# Mutating a minibinder against an HNH endonuclease

The binder covered a patch on an HNH endonuclease from Pseudomonadota, formed by two helical stretches and their neighbouring loops. This surface combined leucines, alanines and a cysteine with several acidic side chains.

Target sequence: MQLPLPAACSLGLVDLVVAERQNGIHANFFTGIAGEWRDRVQTYLDHGGSPEHVQSWPAIGPRKKTFHNLYKSADDESAHGLAMAPIRNHDLDLCPACGEPGAPNTLDHYLPKGAYPHFAITPGNLFPMCDACQLKKLEKTGDADNPRYFIHPYFDVFSVAKIVDLIITPPFTAPTFELIPSPALLPGEAALVTTHLRELDIPGRYVRFFRNEHRRLIRNVTTMRASGQAVAETIGAFRNGHADPTPNSWQHVFYSAVLENEDLLEFLVNGDLPAYP

Starting binder, 92 residues: SDDDDNDAGDTVEVALQKLQRAGRLFRFVVDKGPNAEPGDLRLFKQAFEKRARKFRRQVERAGGATPAEEAEYQQLLAEFEVLAAEAERLLQ

The two are predicted to dock like this:
Amino acid sequence: MQLPLPAACSLGLVDLVVAERQNGIHANFFTGIAGEWRDRVQTYLDHGGSPEHVQSWPAIGPRKKTFHNLYKSADDESAHGLAMAPIRNHDLDLCPACGEPGAPNTLDHYLPKGAYPHFAITPGNLFPMCDACQLKKLEKTGDADNPRYFIHPYFDVFSVAKIVDLIITPPFTAPTFELIPSPALLPGEAALVTTHLRELDIPGRYVRFFRNEHRRLIRNVTTMRASGQAVAETIGAFRNGHADPTPNSWQHVFYSAVLENEDLLEFLVNGDLPAYP
Amino acid sequence: SDDDDNDAGDTVEVALQKLQRAGRLFRFVVDKGPNAEPGDLRLFKQAFEKRARKFRRQVERAGGATPAEEAEYQQLLAEFEVLAAEAERLLQ
């Protein structure tokens, strides 16, 4: 899912934090690093946070705790606490990383604050994430074969469109489900979607959801037949109701797959529907 | 966090200091002039307004502010009105 950039300027926040910290024990540190810190945030923005181009800062390693303490001490009195507050106090009702329904209840660093302490409070590096995704992502960024594992919620603009398709395989009384990258993606985009799905263990997580949604679909279609409703048209309304804020929600992906499966639609309209208790 | 419990222990003097800090942050952003970021202008204006409401709540809880504290509050509000007008101009 693509998110709008945070209101606070990531680059401008460097200046604000340095200006606020002229009278403490860290004043000489922040003044001394301000230029290089600003340049590294600019490089982050120029490359969309990609770990392929955005480097760690080994020289700052001894001061990692200074940055982590900024993150931990973010409050409504400080510039960085004010910048982070809208990100924490979001109104999302699904995870932007996976598309699972439910308000994401954690805040994730796209580049982890362990390896990138200088981005610990950078608004463009912070986004809401569900617990399940965060537990799988941890400190991962990429490897030698796949230098970047994850879709960036702010900078990978192709994710505004549908990036995954669901394959629903008969028997339609107990179907199986496979989530794949959309065939419309460019090869580089499809590779990124593949690593994103894999590294968040989205395949290991969605089967129960789609199984339950299928059962709900069968019950709803039973009612549609009884009341004389047009099955495909009614399912189209369900799909459209789940398109906001993204076509990549699991419900939108599910109903899109139903409407694109001629054999499943035939089963829903004319087949012998199971009775689930 | 903005829980009432988090600020419940503030004196009127401490609440005034927090308002002064919010005013300095907003001035810093506005003073960038044409280089000021629209998101920062909106965010730090709102931060001052929130702290002004918290100050008034602490004055009510305490049964009043000293004349010096009230004068400083009125001065901060006057400075804010000038900055808010400039922020509005920059956002156009």

All structures and binding outcomes here were computed, and none was measured in an experiment.

The binder's first helix lay against target D15, L16, A19, E20, E77 and A79, while its second met target C9, L16, D76, A79 and L82. Each step made one mutation in the baseline, meaning the best design up to that point.

## Step 1: L to I at position 43

Changing L to I at position 43, in the binder's second helix, was predicted to boost binding greatly. The leucine had only grazed target A8, L82, A83 and P86, whereas isoleucine settled against target A7, A8 and L82. Isoleucine branches closer to the backbone, which probably placed the same nonpolar bulk where this patch could use it. I43 entered the baseline.

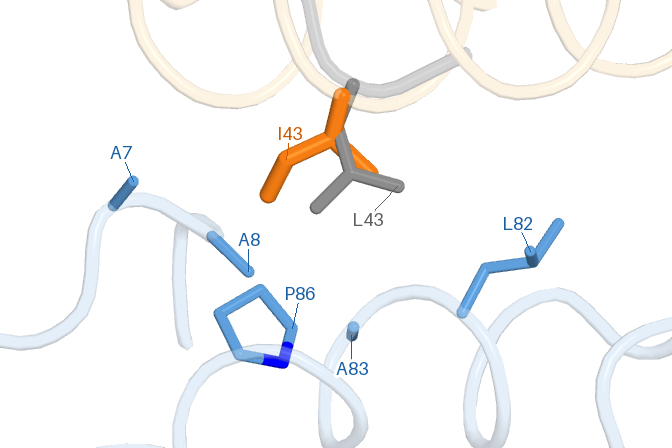
L to I at position 43, with the old side chain gray, the new one orange, and target A7, A8, L82, A83 and P86 blue. In every panel, a dashed line is a polar contact in that particular model; the text counts only contacts that most of the models share.

## Step 2: R to K at position 51

With R to K at position 51, in the second helix, the modelled interaction got weaker, so arginine stayed. Both residues formed a salt bridge with target D76. Elsewhere, however, binder R21 lost its bridge to target E20, and binder D7 came near the like charge of target E77. These indirect changes may account for the cost.

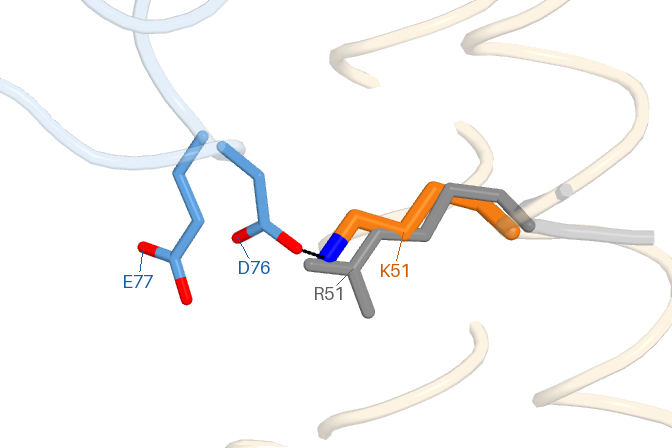
R to K at position 51, beside target D76 and E77.

## Step 3: L to I at position 25

The variant with L to I at position 25, in the first helix, was predicted to bind far worse and was dropped. Leucine had rested against target E20 and A79, but the variant could not be placed reliably. Branching near the backbone may have fitted poorly here, even though the same exchange suited position 43.

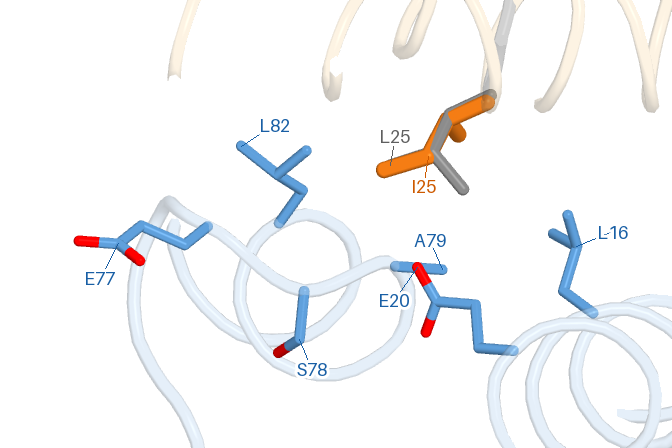
L to I at position 25, among target L16, E20, A79 and L82.

## Step 4: E to M at position 37

E to M at position 37, in a binder loop, gave what was expected to be a stronger binder, and it became the baseline. Both side chains lay against target C9. Methionine's flexible, nonpolar chain was plausibly a better neighbour for cysteine than a charged carboxylate.

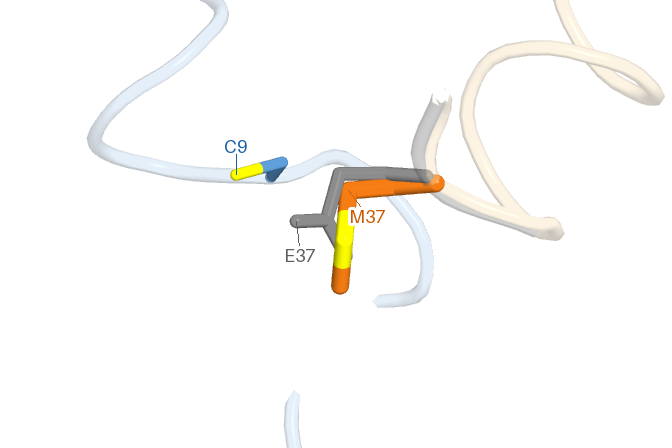
E to M at position 37, next to target C9.

## Step 5: D to N at position 40

D to N at position 40, in the second helix, was predicted to diminish binding sharply and was not kept. Aspartate had touched target C9 and hydrogen-bonded to its backbone, while the variant's placement was uncertain. Asparagine removes the charge and turns one acceptor into a donor, which may have undermined that bond.

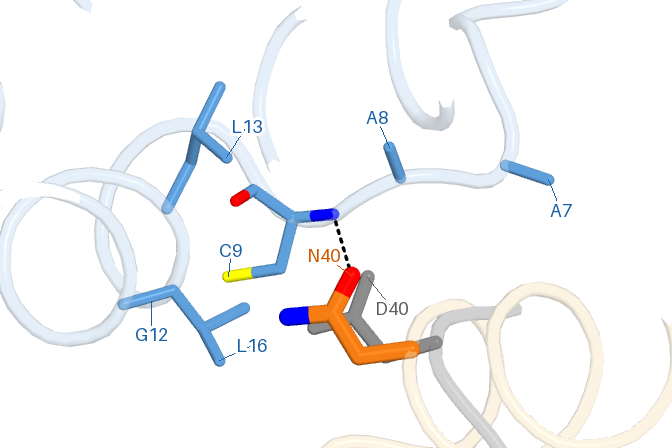
D to N at position 40, near target A8, C9 and L13.

## Step 6: F to Y at position 44

The modelled interaction got stronger with F to Y at position 44, in the second helix. The ring kept its contacts with target L16, A79 and L82, and tyrosine added a hydrogen bond to the backbone of target A79. The gain likely came from adding a polar anchor without sacrificing packing. Y44 was carried forward.

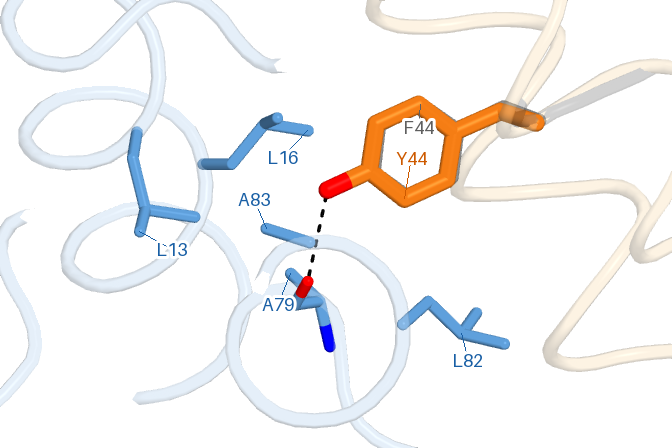
F to Y at position 44, among target L16, A79 and L82.

## Step 7: V to A at position 82

V to A at position 82, in the binder's third helix, left predicted binding about the same. Neither residue made lasting contact with the target, consistent with a site outside the interface. The baseline kept valine.

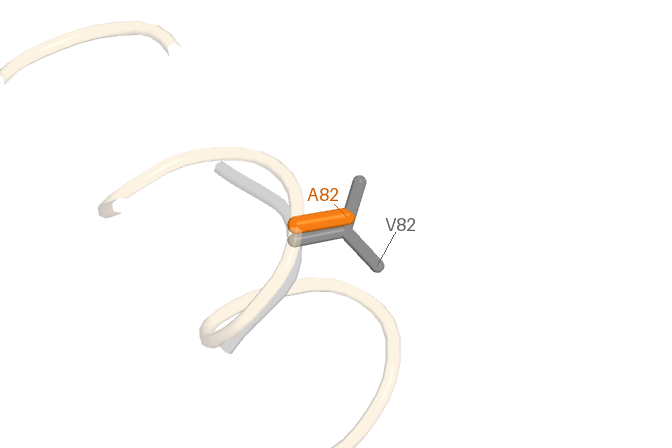
V to A at binder position 82, with no target residue close enough to draw.

## Step 8: Y to L at position 44

Y to L at position 44 was far inferior by the score, and tyrosine remained. The variant had no dependable binding arrangement. Leucine cannot make tyrosine's hydrogen bond to target A79, and it probably filled the space by target L16 and L82 less well than either aromatic ring.

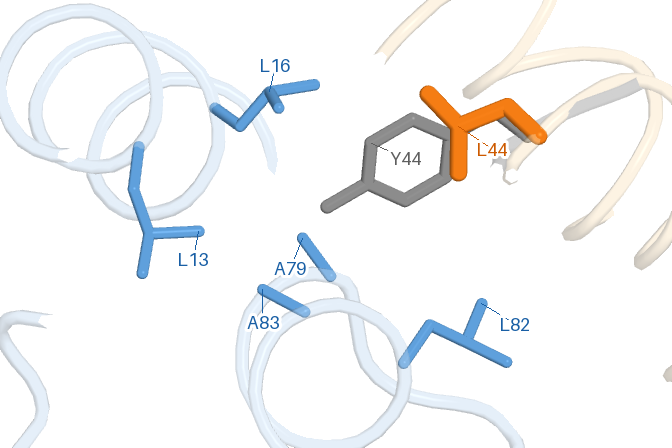
Y to L at position 44, overlaid on the earlier design's pose, with target L16, A79 and L82.

## Step 9: D to F at position 40

After D to F at position 40, the design was expected to be a much weaker binder and was set aside. Its position on the target was unresolved. Phenylalanine is bulky and cannot reproduce aspartate's hydrogen bond to target C9. Together with the asparagine result, this suggested a preference for a small carboxylate.

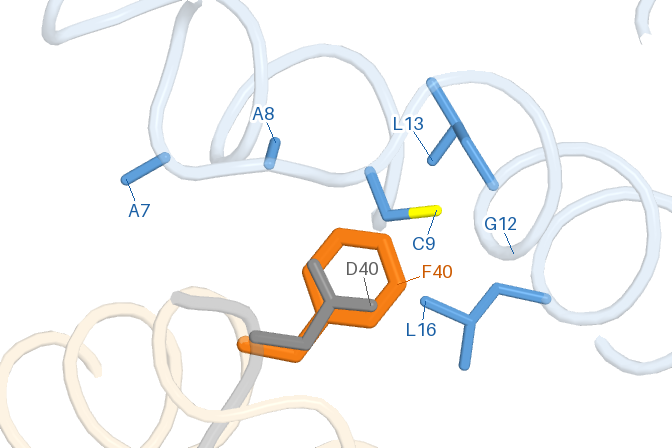
D to F at position 40, near target C9, G12 and L13.

## Step 10: N to Y at position 6

Predicted binding hardly moved with N to Y at position 6, in the binder's N-terminal loop, so the baseline stood. Asparagine had only brushed target D76, and tyrosine found no consistent partner. There was apparently little to lose here.

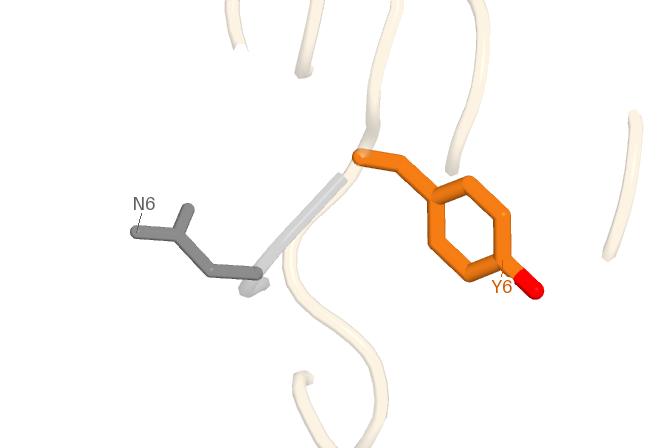
N to Y at position 6, with the old binder overlaid on the new pose and no target residue within drawing range.

## Step 11: A to M at position 47

A to M at position 47, in the second helix, was predicted to diminish binding greatly and was rejected. Alanine had sat against target L82, and no trustworthy complex emerged with methionine. A gap that suited a methyl group may have been too tight for a long side chain.

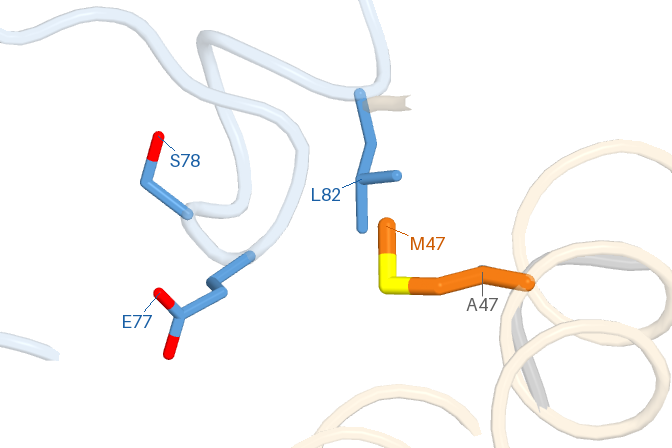
A to M at position 47, overlaid on the earlier design's pose, with target E77, S78 and L82.

## Step 12: R to L at position 21

With R to L at position 21, in the first helix, the design was predicted to bind far worse, so arginine was retained. It had formed salt bridges with target E20 and E77 and leaned on target E77 and S78. The variant could not be positioned with confidence, perhaps because short, neutral leucine could pair with neither acid.

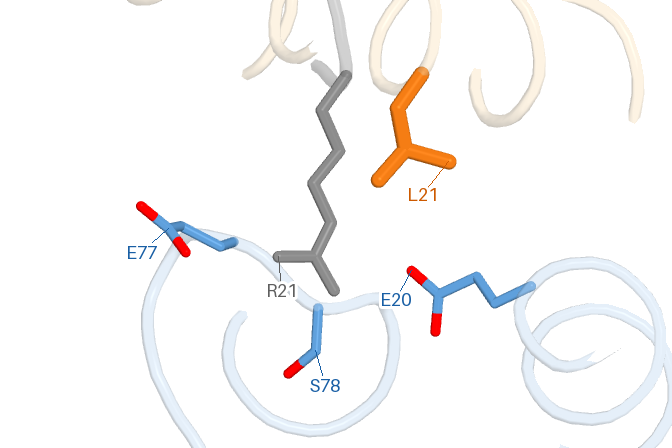
R to L at position 21, facing target E20, E77 and S78.

## Step 13: K to E at position 18

The modelled interaction got much weaker with K to E at position 18, also in the first helix, and lysine stayed. Glutamate still touched target E77, but a salt bridge had become a meeting of like charges.

Elsewhere, binder R21 and R51 gained hydrogen bonds to the backbones of target E77 and D76, respectively. Binder K50 gained a salt bridge with target D76, and binder D7 no longer sat close to that acid. The charge reversal seemingly outweighed all these adjustments.

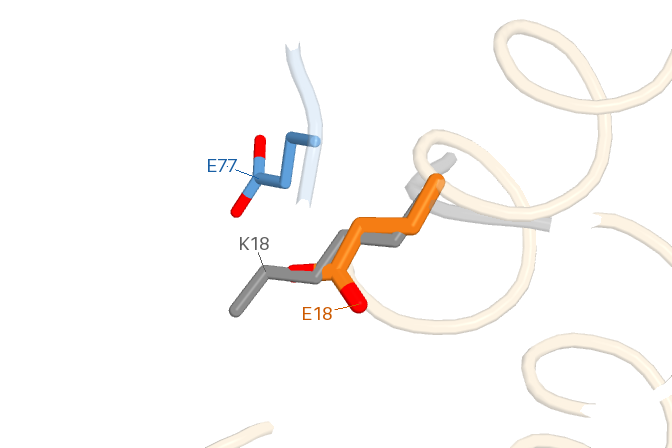
K to E at position 18, beside target E77.

## Step 14: D to N at position 40

D to N at position 40, now made in a baseline containing Y44, was again far inferior by the score and was discarded. Aspartate had bonded to the backbone of target C9, whereas asparagine once more yielded no reliable complex. The tyrosine's extra hydrogen bond apparently could not compensate.

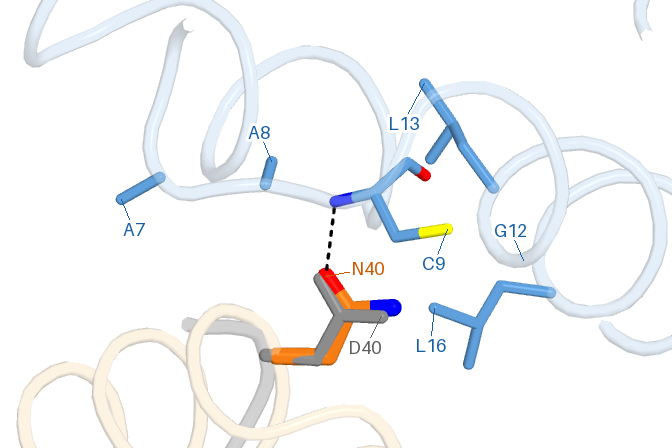
D to N at position 40, with target A7, A8, C9 and G12.

## Step 15: F to A at position 28

F to A at position 28, in the first helix, was expected to give a weaker binder and was not adopted. The ring had covered target D15, L16 and A19, while alanine scarcely reached target L16. Binder R21 gained a hydrogen bond to the backbone of target E77, but the lost packing presumably mattered more.

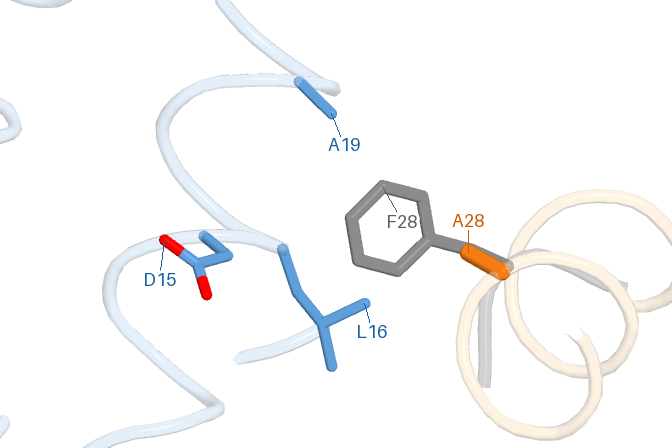
F to A at position 28, over target D15, L16 and A19.

## Step 16: A to L at position 47

The design with A to L at position 47 was predicted to bind much worse, leaving the baseline as it was. Alanine had fitted against target L82, but the leucine variant's binding geometry was unclear. Since methionine had fared similarly, crowding seemed the likeliest cause.

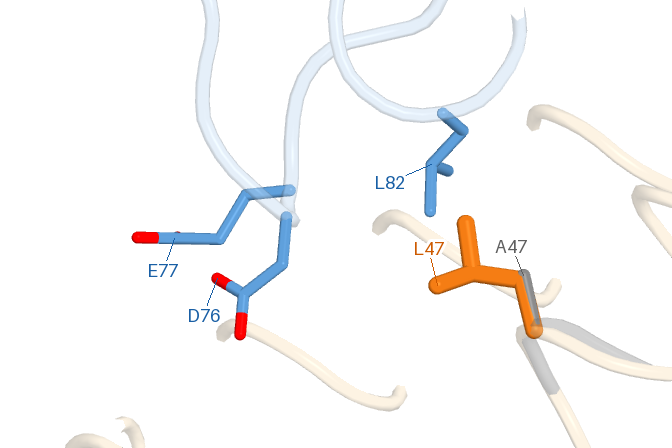
A to L at position 47, overlaid on the earlier design's pose, with target D76, E77 and L82.

## Step 17: N to D at position 6

N to D at position 6 was roughly equivalent by the score and was not carried forward. Asparagine's faint touch on target D76 gave way to no persistent contact. As with tyrosine, this loop position appeared to contribute little.

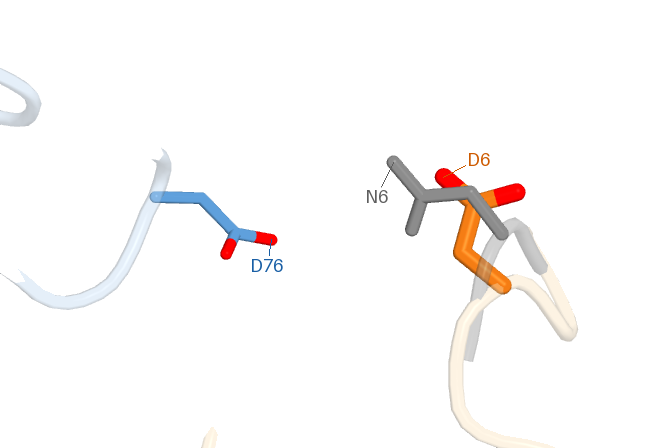
N to D at position 6, with target D76.

## The resulting design

The best design combined L to I at position 43, E to M at position 37 and F to Y at position 44. It was predicted to bind far better than the start, and its interface was modelled with confidence.

Final sequence: SDDDDNDAGDTVEVALQKLQRAGRLFRFVVDKGPNAMPGDLRIYKQAFEKRARKFRRQVERAGGATPAEEAEYQQLLAEFEVLAAEAERLLQ

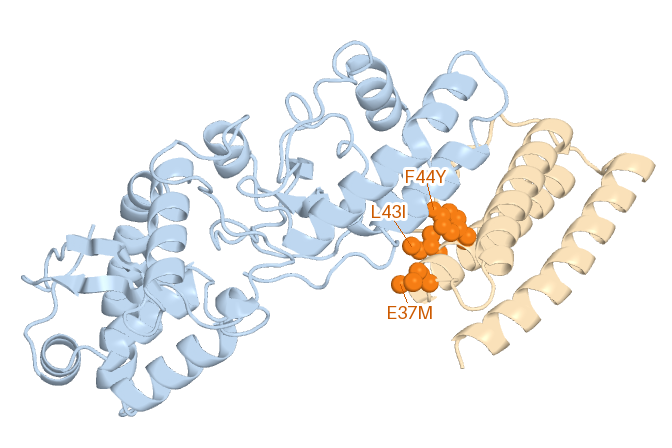
The whole final complex, with the target pale blue, the binder pale orange and the mutated side chains as orange spheres.

## What this target wants from a binder

The predictions favored closely fitted nonpolar side chains on the binder: isoleucine at 43 against target A7, A8 and L82, leucine at 25, a broad ring at 28, methionine at 37 and a small alanine at 47. They also favored hydrogen bonds to the target's backbone, from aspartate at 40 to target C9 and from tyrosine at 44 to target A79.

The target's acids were best met by positive charge, with lysine at binder position 18 and arginine at 21 and 51. Binder K32 and K54 also paired with target D15 and D76, respectively, though neither was varied. The mutations at binder positions 6 and 82 made little difference.

The changes to avoid, by these predictions, were added bulk at 47, loss of a ring at 28 or 44, and removal or reversal of the positive charges facing target E77. Even conservative exchanges were disfavored at 25, 40 and 51, so chemical similarity alone was a poor guide to what this surface would accept.